# Fitting a helical minibinder to an L7Ae-family protein

A surface that mixes hydrocarbon with charge poses a double problem: a binder must cover the nonpolar side chains without stranding the charged ones away from water or a partner. The target here, ribosomal protein L7Ae/L30e/S12e/Gadd45 from *Aminomonas paucivorans*, presented such a surface to a 68-residue minibinder of three helices. All structures and binding outcomes below were computed, and none was checked by experiment.

Target sequence: MEGGPKREERILGCLGILRRMGALVPGQDRVERALRSSGKWLVLFAEDTNGAVLRRLGALAARQGATIRPLKGIDRRLLGERLGLRPVQVLALPADEPLAERLSGWCDEGSDVHEQNQGV

Starting binder: MREARRAFERRLRSFSPRQRERARALRAEYVRLIERYAGIPVDELSEEEFAAVARAKRNLLRAVRRAA

Predicted structure:
Amino acid sequence: MEGGPKREERILGCLGILRRMGALVPGQDRVERALRSSGKWLVLFAEDTNGAVLRRLGALAARQGATIRPLKGIDRRLLGERLGLRPVQVLALPADEPLAERLSGWCDEGSDVHEQNQGV
Amino acid sequence: MREARRAFERRLRSFSPRQRERARALRAEYVRLIERYAGIPVDELSEEEFAAVARAKRNLLRAVRRAA
């Protein structure tokens, strides 16, 4: 498996560009507000997201039909640094953003545990 | 997941074939530019490169937005 940039760098670079364009929703309170609004969302969690936060937002996301992905290899400190923010546990972006599928795919790669395709 | 592509194609159902072809091309160009630049640290991306990505997204949004 060869390639140019590491998986994590592709994810962080893409998120950085999306933030600069104003397309990201960072932070637990803002993500919760987004999930309660209309539309569909992709929700991304830093690797070290607090378990209670993960459970609460995960339940809300499920009720609203949102998609959830962990950012393996990317903790809240690194995420905040690369986005020009304080450490951040959770992000959201519109599910109809063309890059949502790419981000989801990259989130699923690079782990020895990605057994099943998500194409169901 | 396939929700973004399904939502995009659903929006195009009322468009003419020519409009759909243009919207698909603009979507592909936006994705291509992001994939090209996503491997570069954002602080090393030139203003021109970023402007190209932002313009590509604006063009896509204009092509798929319908007057209410």
């Amino acid at each position: 498996m060869e390639g140019g940039p590491k998986r994590e760098e592709r994810i962080l670079g893409c998120l950085g560009i999306l933030r600069r364009m104003g397309a990201l929703v960072p932070g637990q309170d803002r993500v919760e507000r987004a999930l309660r609004s209309s539309g569909k969302w992709l929700v991304l969690f830093a690797e070290d997201t607090n378990g209670a936060v993960l459970r609460r937002l995960g339940a809300l996301a499920a009720r609203q039909g949102a998609t959830i992905r962990p950012l393996k290899g990317i903790d809240r400190r690194l995420l905040g640094e690369r986005l020009g923010l304080r450490p951040v546990q959770v992000l959201a972006l519109p599910a109809d953003e063309p890059l949502a599928e790419r981000l989801s795919g990259w989130c699923d790669e690079g782990s020895d545990v990605h057994e099943q395709n998500q194409g169901v | 997941m396939r929700e973004a592509r399904r939502a995009f194609e659903r929006r195009l159902r009322s468009f003419s074939p020519r409009q759909r072809e243009r919207a698909r091309a603009l979507r592909a160009e936006y994705v291509r530019l992001i994939e090209r630049y996503a491997g570069i640290p954002v602080d090393e991306l030139s203003e021109e490169e970023f402007a190209a990505v932002a313009r590509a997204k604006r063009n896509l949004l204009r092509a798929v937005r319908r007057a209410a």

On the target, Cys14, Ile17, Met21, Pro98 and Leu99 formed a nonpolar patch, bordered by acidic Asp96, Glu97 and Glu101 and by basic Arg10, Arg20 and Arg102. Each round made one or more substitutions in the best design so far and was judged against it.

## Helices 1 and 2 against target residues 96–106

Round 1 tested E35Y, and owing to this substitution the complex was predicted to weaken. The binder's Glu35 had formed a salt bridge with target Arg102. Tyrosine hydrogen-bonded to that arginine and reached target Trp106, while binder Ala38 gained contact with target Gly13. A neutral ring apparently could not make up for the lost charge pair, and Glu35 stayed.

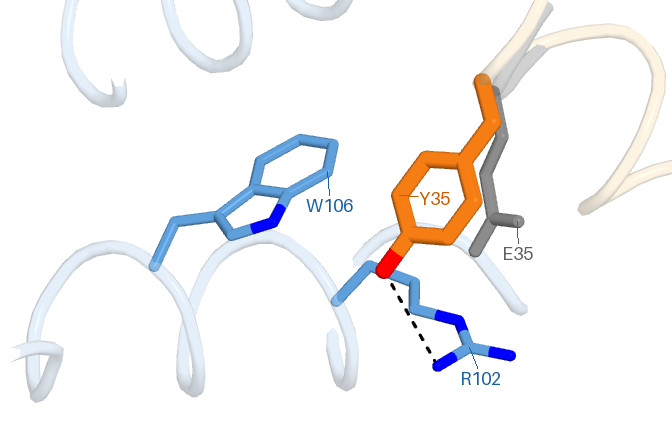
E35Y beside target Arg102 and Trp106, with the old side chain gray, the new one orange and target residues blue. Throughout, dashed lines are the polar contacts of just the one model drawn; the text follows the consensus of the predictions, so the two can differ.

In round 2, M1Y/Y30F gave a binder predicted to be far looser than the best design so far. Binder Met1 had rested on target Thr67, while Tyr30 had lain against target Met21, Glu97, Pro98 and Leu99 and hydrogen-bonded to Glu97. The variant could not be placed reliably on the target. Phenylalanine lacks the hydroxyl for that hydrogen bond, a plausible cause, but the bulkier first residue may also have contributed.

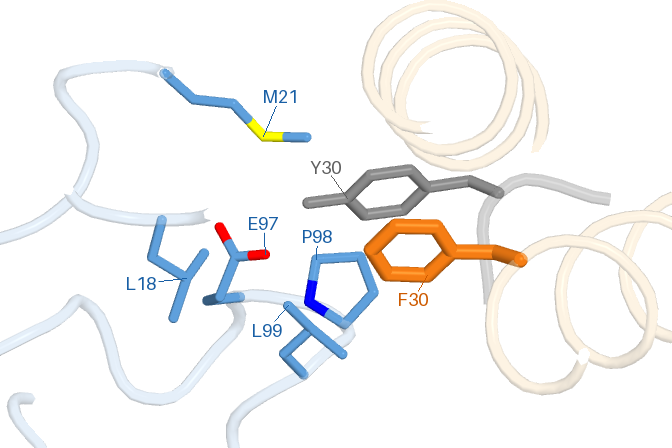
Y30F with target Leu18, Met21, Glu97, Pro98 and Leu99.

Following R5E/R11E/R27S in round 3, the complex showed impaired predicted binding. Binder Arg5 and Arg11 had paired with target Glu101 and Asp96, and Arg27 had touched Pro98. Neither Glu5 nor Ser27 kept a steady contact, and Glu11 sat near the like charge of Glu101. The binder shifted, giving its Glu35 a salt bridge to target Arg10 but costing its Tyr30 the packing against Met21 and Glu97. Acids facing an acidic stretch were a likely liability, although none was tested alone.

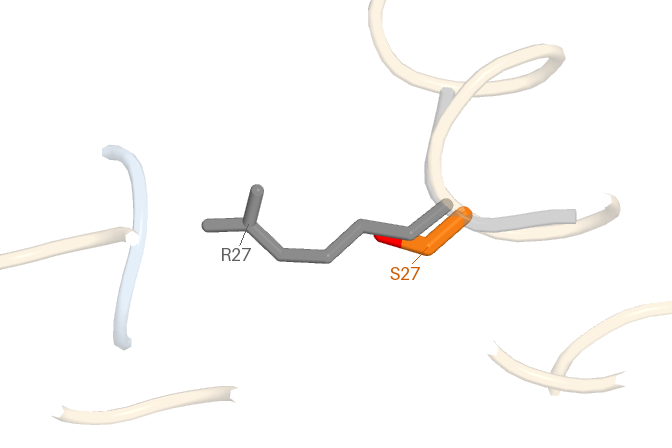
R27S, with the old binder laid onto the new pose and no target residue close enough to be drawn.

## The connecting loop and helix 3

Carrying V42I/L45V in round 4, the binder was predicted to bind worse than the best design so far. In the binder's loop, Ile42 added target Ile17 to the Gly16 contact that valine had made, and elsewhere binder Met1 gained target Glu101. The shorter Val45, however, lost leucine's contact with Ile17 and only grazed Arg20. Position 45 may have needed the longer reach.

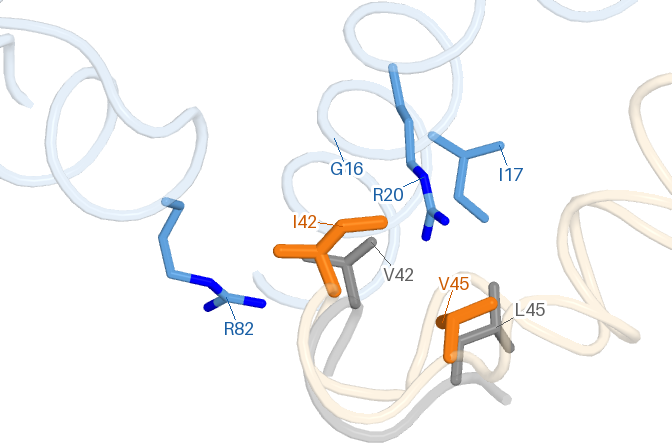
V42I/L45V with target Gly16, Ile17, Arg20 and Arg82.

Round 5 introduced K57F, which weakened the modelled complex. The binder's Lys57 had suited a boundary between chemistries, lying against target Met21 while its amino group paired with Glu97. Phenylalanine could offer hydrocarbon but no charge, and no trustworthy binding arrangement emerged. Loss of the salt bridge, the ring's bulk, or both could account for this.

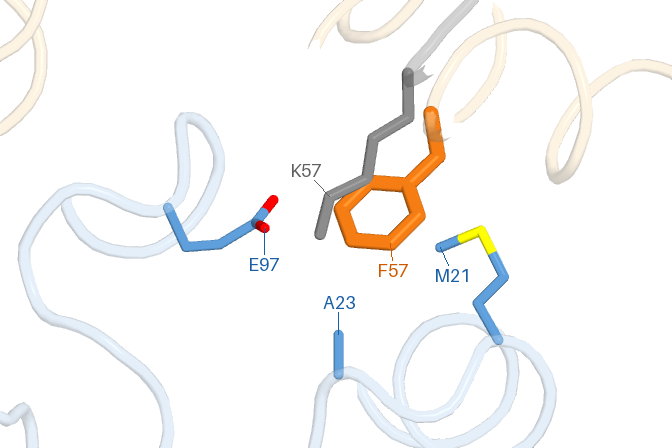
K57F with target Met21, Ala23 and Glu97.

## The amino terminus and the contacts of helices 2 and 3

In round 6, R2F left the binder likely on par with the best design so far in predicted affinity. Arginine and phenylalanine alike merely brushed target Glu101, so the position seemed too peripheral for its chemistry to matter. This substitution, like the earlier ones, was not carried forward.

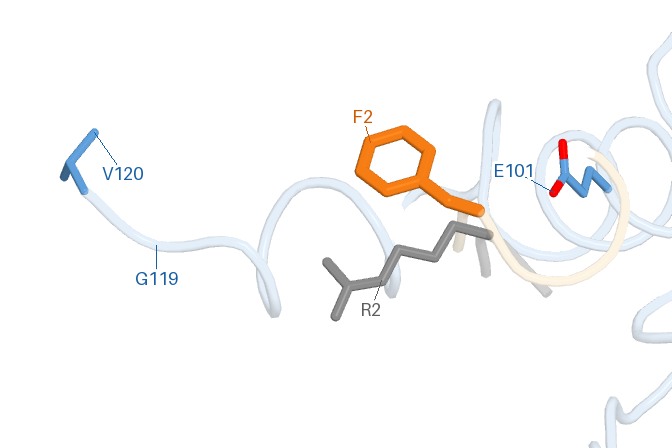
R2F with target Glu101, Gly119 and Val120.

Following M1T/R5K/R27F in round 7, predicted binding was essentially unchanged. Binder Thr1 and Lys5 let go of target Thr67 and Glu101, whereas Phe27 kept Pro98 and added Arg102. The binder shifted, bringing its Ala7 against target Glu101 and its Val42 against Arg20, with a backbone hydrogen bond. Binder Ala4 left target Asp96, and Tyr30 lost packing against Met21 and Glu97. Gains and losses appeared to cancel, and the starting design remained the reference.

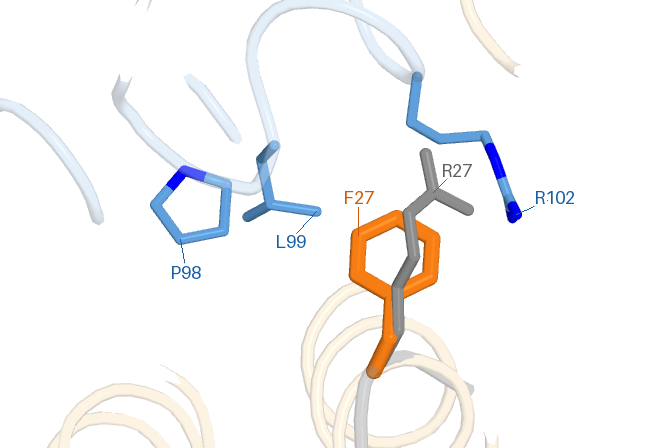
R27F with target Pro98, Leu99 and Arg102, the old binder laid onto the new pose.

Carrying G39A/K57E in round 8, the binder was expected to bind less well than the best design so far. Its Gly39 had barely reached target Pro5, and Glu57 put an acid where lysine had paired with target Glu97. The variant's placement was uncertain, as with K57F. Both results were consistent with a need for positive charge at position 57, though replacing the flexible glycine may have done harm too.

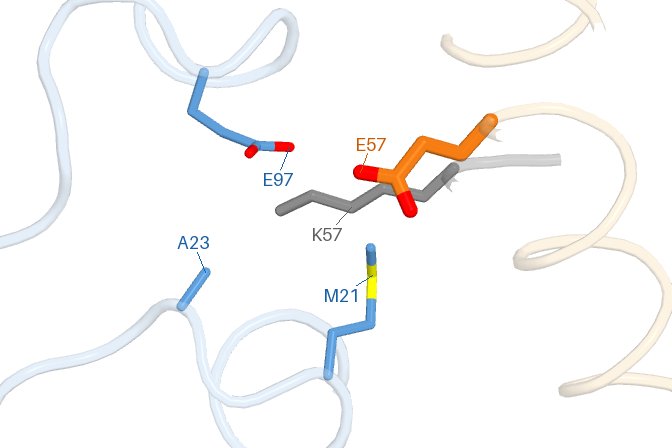
K57E with target Met21, Ala23 and Glu97.

Round 9 combined E3T/A4D/F50Y, and with these substitutions the computed complex weakened. Binder Thr3 lost glutamate's faint contacts with target Gly65, Thr67 and Ala95, and Asp4 placed a carboxylate against target Asp96. Tyr50 kept phenylalanine's contacts with Arg20 and Met21 and hydrogen-bonded to the Arg20 backbone, but lost Ile17. Binder Met1 gained target Ala95 and Ala100. Either the adjacent acids or the altered ring could have been responsible.

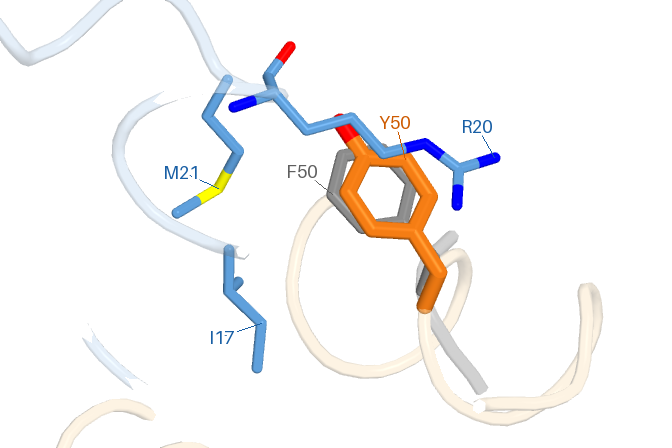
F50Y with target Ile17, Arg20 and Met21.

In round 10, A4S produced a binder predicted to be tighter than the best design so far. Alanine had simply touched target Asp96, whereas serine hydrogen-bonded to the backbone of Glu97. A small, neutral hydroxyl probably suited this acidic loop because it could bond to the main chain without adding negative charge. As the only substitution, it earned the credit, and Ser4 was carried forward.

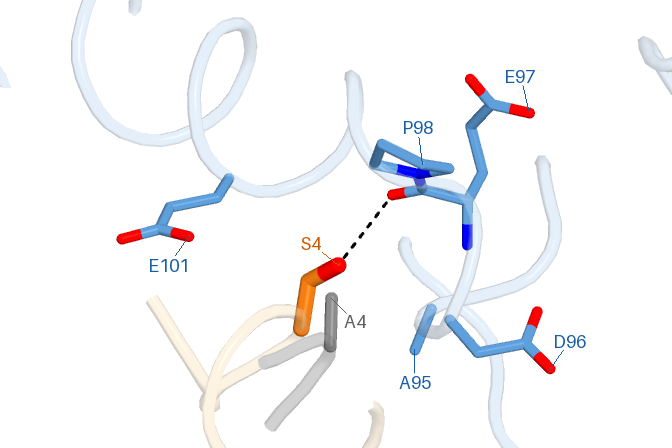
A4S with target Ala95, Asp96, Glu97, Pro98 and Glu101.

## Across the nonpolar patch

Following I34V/A38V/L45M in round 11, the complex showed improved predicted binding. Binder Val34 kept target Ile17 and Leu99 but gave up Cys14. One helical turn along, Val38 retained alanine's contacts with Arg10 and Cys14 and added Gly13, where the absence of a side chain leaves room for a larger neighbor. Met45 preserved the contact with Ile17. Redistributing nonpolar bulk may have improved the fit, but the individual contributions were not separated. All three substitutions joined Ser4 in the best design so far.

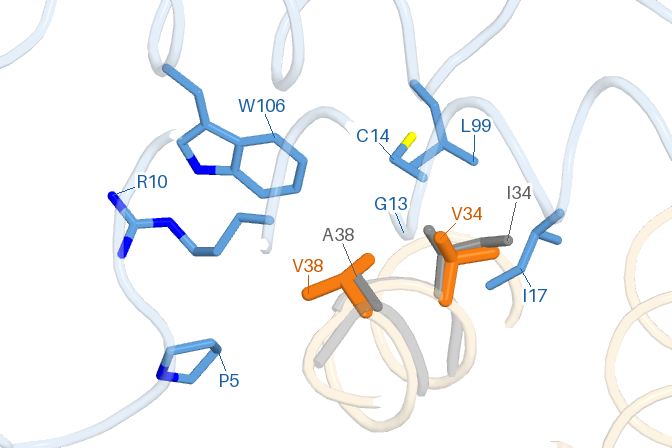
I34V/A38V with target Arg10, Gly13, Cys14, Ile17 and Leu99.

Carrying V38A/V42H/F50Y in round 12, the binder was predicted to hold the target less tightly. Binder Ala38 lost target Arg10, although Val34 regained Cys14. The more polar His42 made no lasting contact where valine had covered Gly16 and Ile17. Tyr50 again hydrogen-bonded to the target's Arg20 backbone. Thinner nonpolar coverage was a reasonable explanation, but F50Y, now present in two variants predicted to be weaker, could not be cleared.

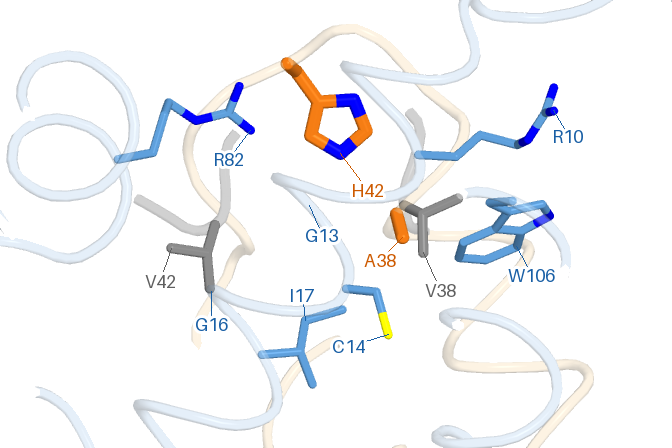
V38A/V42H with target Arg10, Gly13, Cys14, Gly16 and Ile17.

With V42I/E47Q/L60M in round 13, the modelled complex stayed about as strong as before. Binder Ile42 added target Arg20 to Gly16 and Ile17, and Met60 settled against Pro98, which leucine had only skimmed. Gln47 gave up glutamate's salt bridge to Arg20. Either these effects offset one another or each was small, and none of the substitutions was kept. The tolerance of Ile42 here hinted that L45V had been the trouble in round 4.

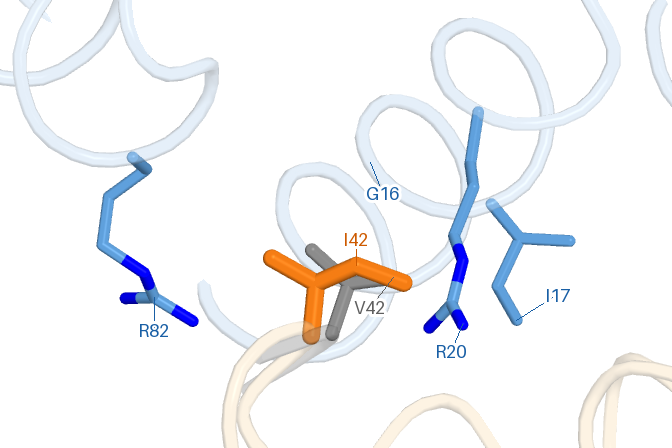
V42I with target Gly16, Ile17, Arg20 and Arg82.

In round 14, M1Y/V31Y made the binder far looser, by prediction, than the best design so far. Binder Met1 had by then been touching target Thr67, Ala100, Glu101 and Ser104; tyrosine traded these for Gly105. Tyr31 retained valine's contacts with Leu99 and Arg102, lay against Pro98 and hydrogen-bonded to its backbone. Binder Leu61 also gained Pro98, but Arg27 lost it and Tyr30 lost packing against Glu97. The large rings may have displaced their neighbors. M1Y had now accompanied two large predicted losses, though never alone.

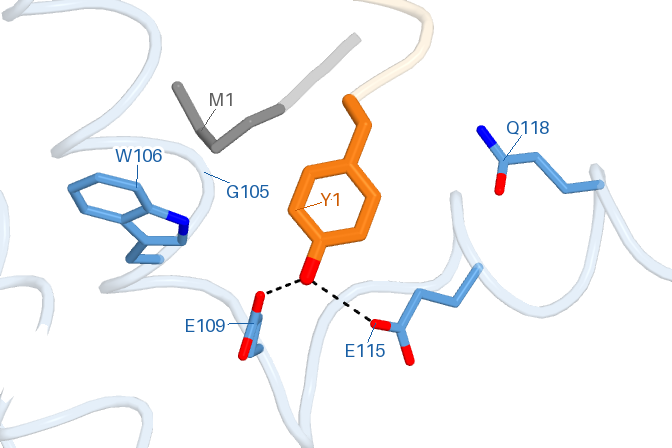
M1Y with target Gly105, Trp106 and Glu109, the old binder laid onto the new pose.

## The charged rim

Following P41R/E44D in round 15, the complex was predicted to bind more tightly. Binder Pro41 had scarcely met target Arg82. Arginine lay along that side chain and formed a salt bridge with Glu81, evidently tolerating the nearby positive charge. Neither glutamate nor aspartate at binder position 44 engaged the target steadily. The new charge pair was thus the likelier source of the gain, although an effect on the loop's shape remained possible. Both substitutions were carried forward.

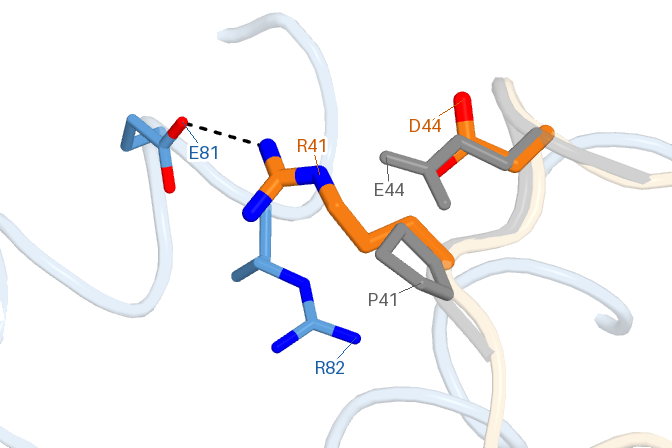
P41R/E44D with target Glu81 and Arg82.

Carrying E47Y in round 16, the binder was expected to bind much like the best design so far. Tyrosine lost the salt bridge to target Arg20 and found no stable replacement, while binder Ser4 and Arg5 gained contacts with target Glu101. Together with round 13, this suggested that the Glu47 charge pair contributed little or was easily compensated. The substitution was not adopted.

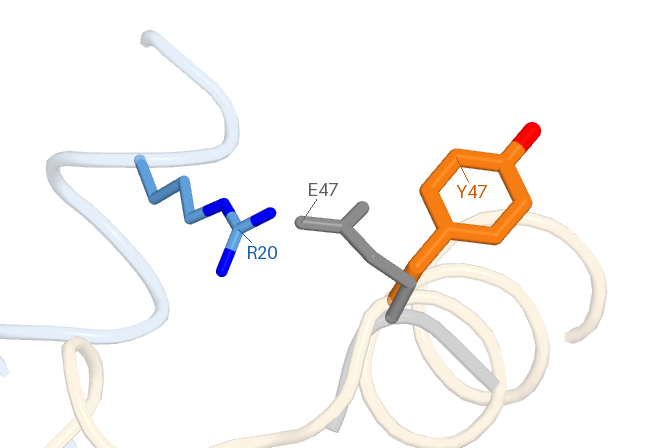
E47Y with target Arg20.

## The assembled interface

The best design overall came from round 15 and carried A4S/I34V/A38V/P41R/E44D/L45M. Its interface was modelled with confidence, and its predicted binding was far better than that of the starting design.

Final binder: MRESRRAFERRLRSFSPRQRERARALRAEYVRLVERYVGIRVDDMSEEEFAAVARAKRNLLRAVRRAA

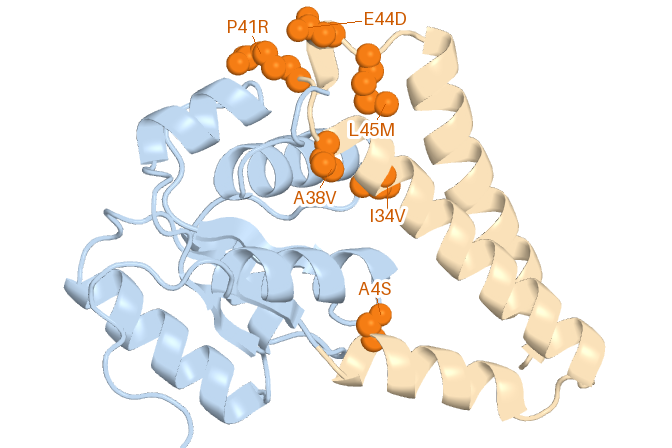
The whole final complex, with the target pale blue, the binder pale orange and the side chains that differ from the start as orange spheres.

The predictions favored a nonpolar center built from moderately sized side chains. Binder Val34, Val38, Val42 and Met45 covered the target's helix from Arg10 to Arg20, with Val31 beside Pro98 and with Phe50 and Val53 against Met21. Binder Tyr30 and Lys57 spanned the boundary between Met21 and Glu97, each supplying hydrocarbon and a polar tip.

Around that center, the predictions favored an acid at binder position 35 facing target Arg102 and a small hydroxyl at position 4 for the backbone of Asp96 and Glu97. With less certainty, they favored arginine at position 41 facing Glu81. Binder positions 2 and 47 were permissive.

They disfavored aromatic replacements for binder Glu35 and Lys57. Other warnings came only from combined substitutions: acids at binder positions 4, 5, 11 or 57, tyrosine at 1, 31 or 50, phenylalanine at 30, histidine at 42 and a short side chain at 45. An added hydrogen bond was no guarantee of better predicted binding, particularly when existing packing or a charge pair was lost along the way.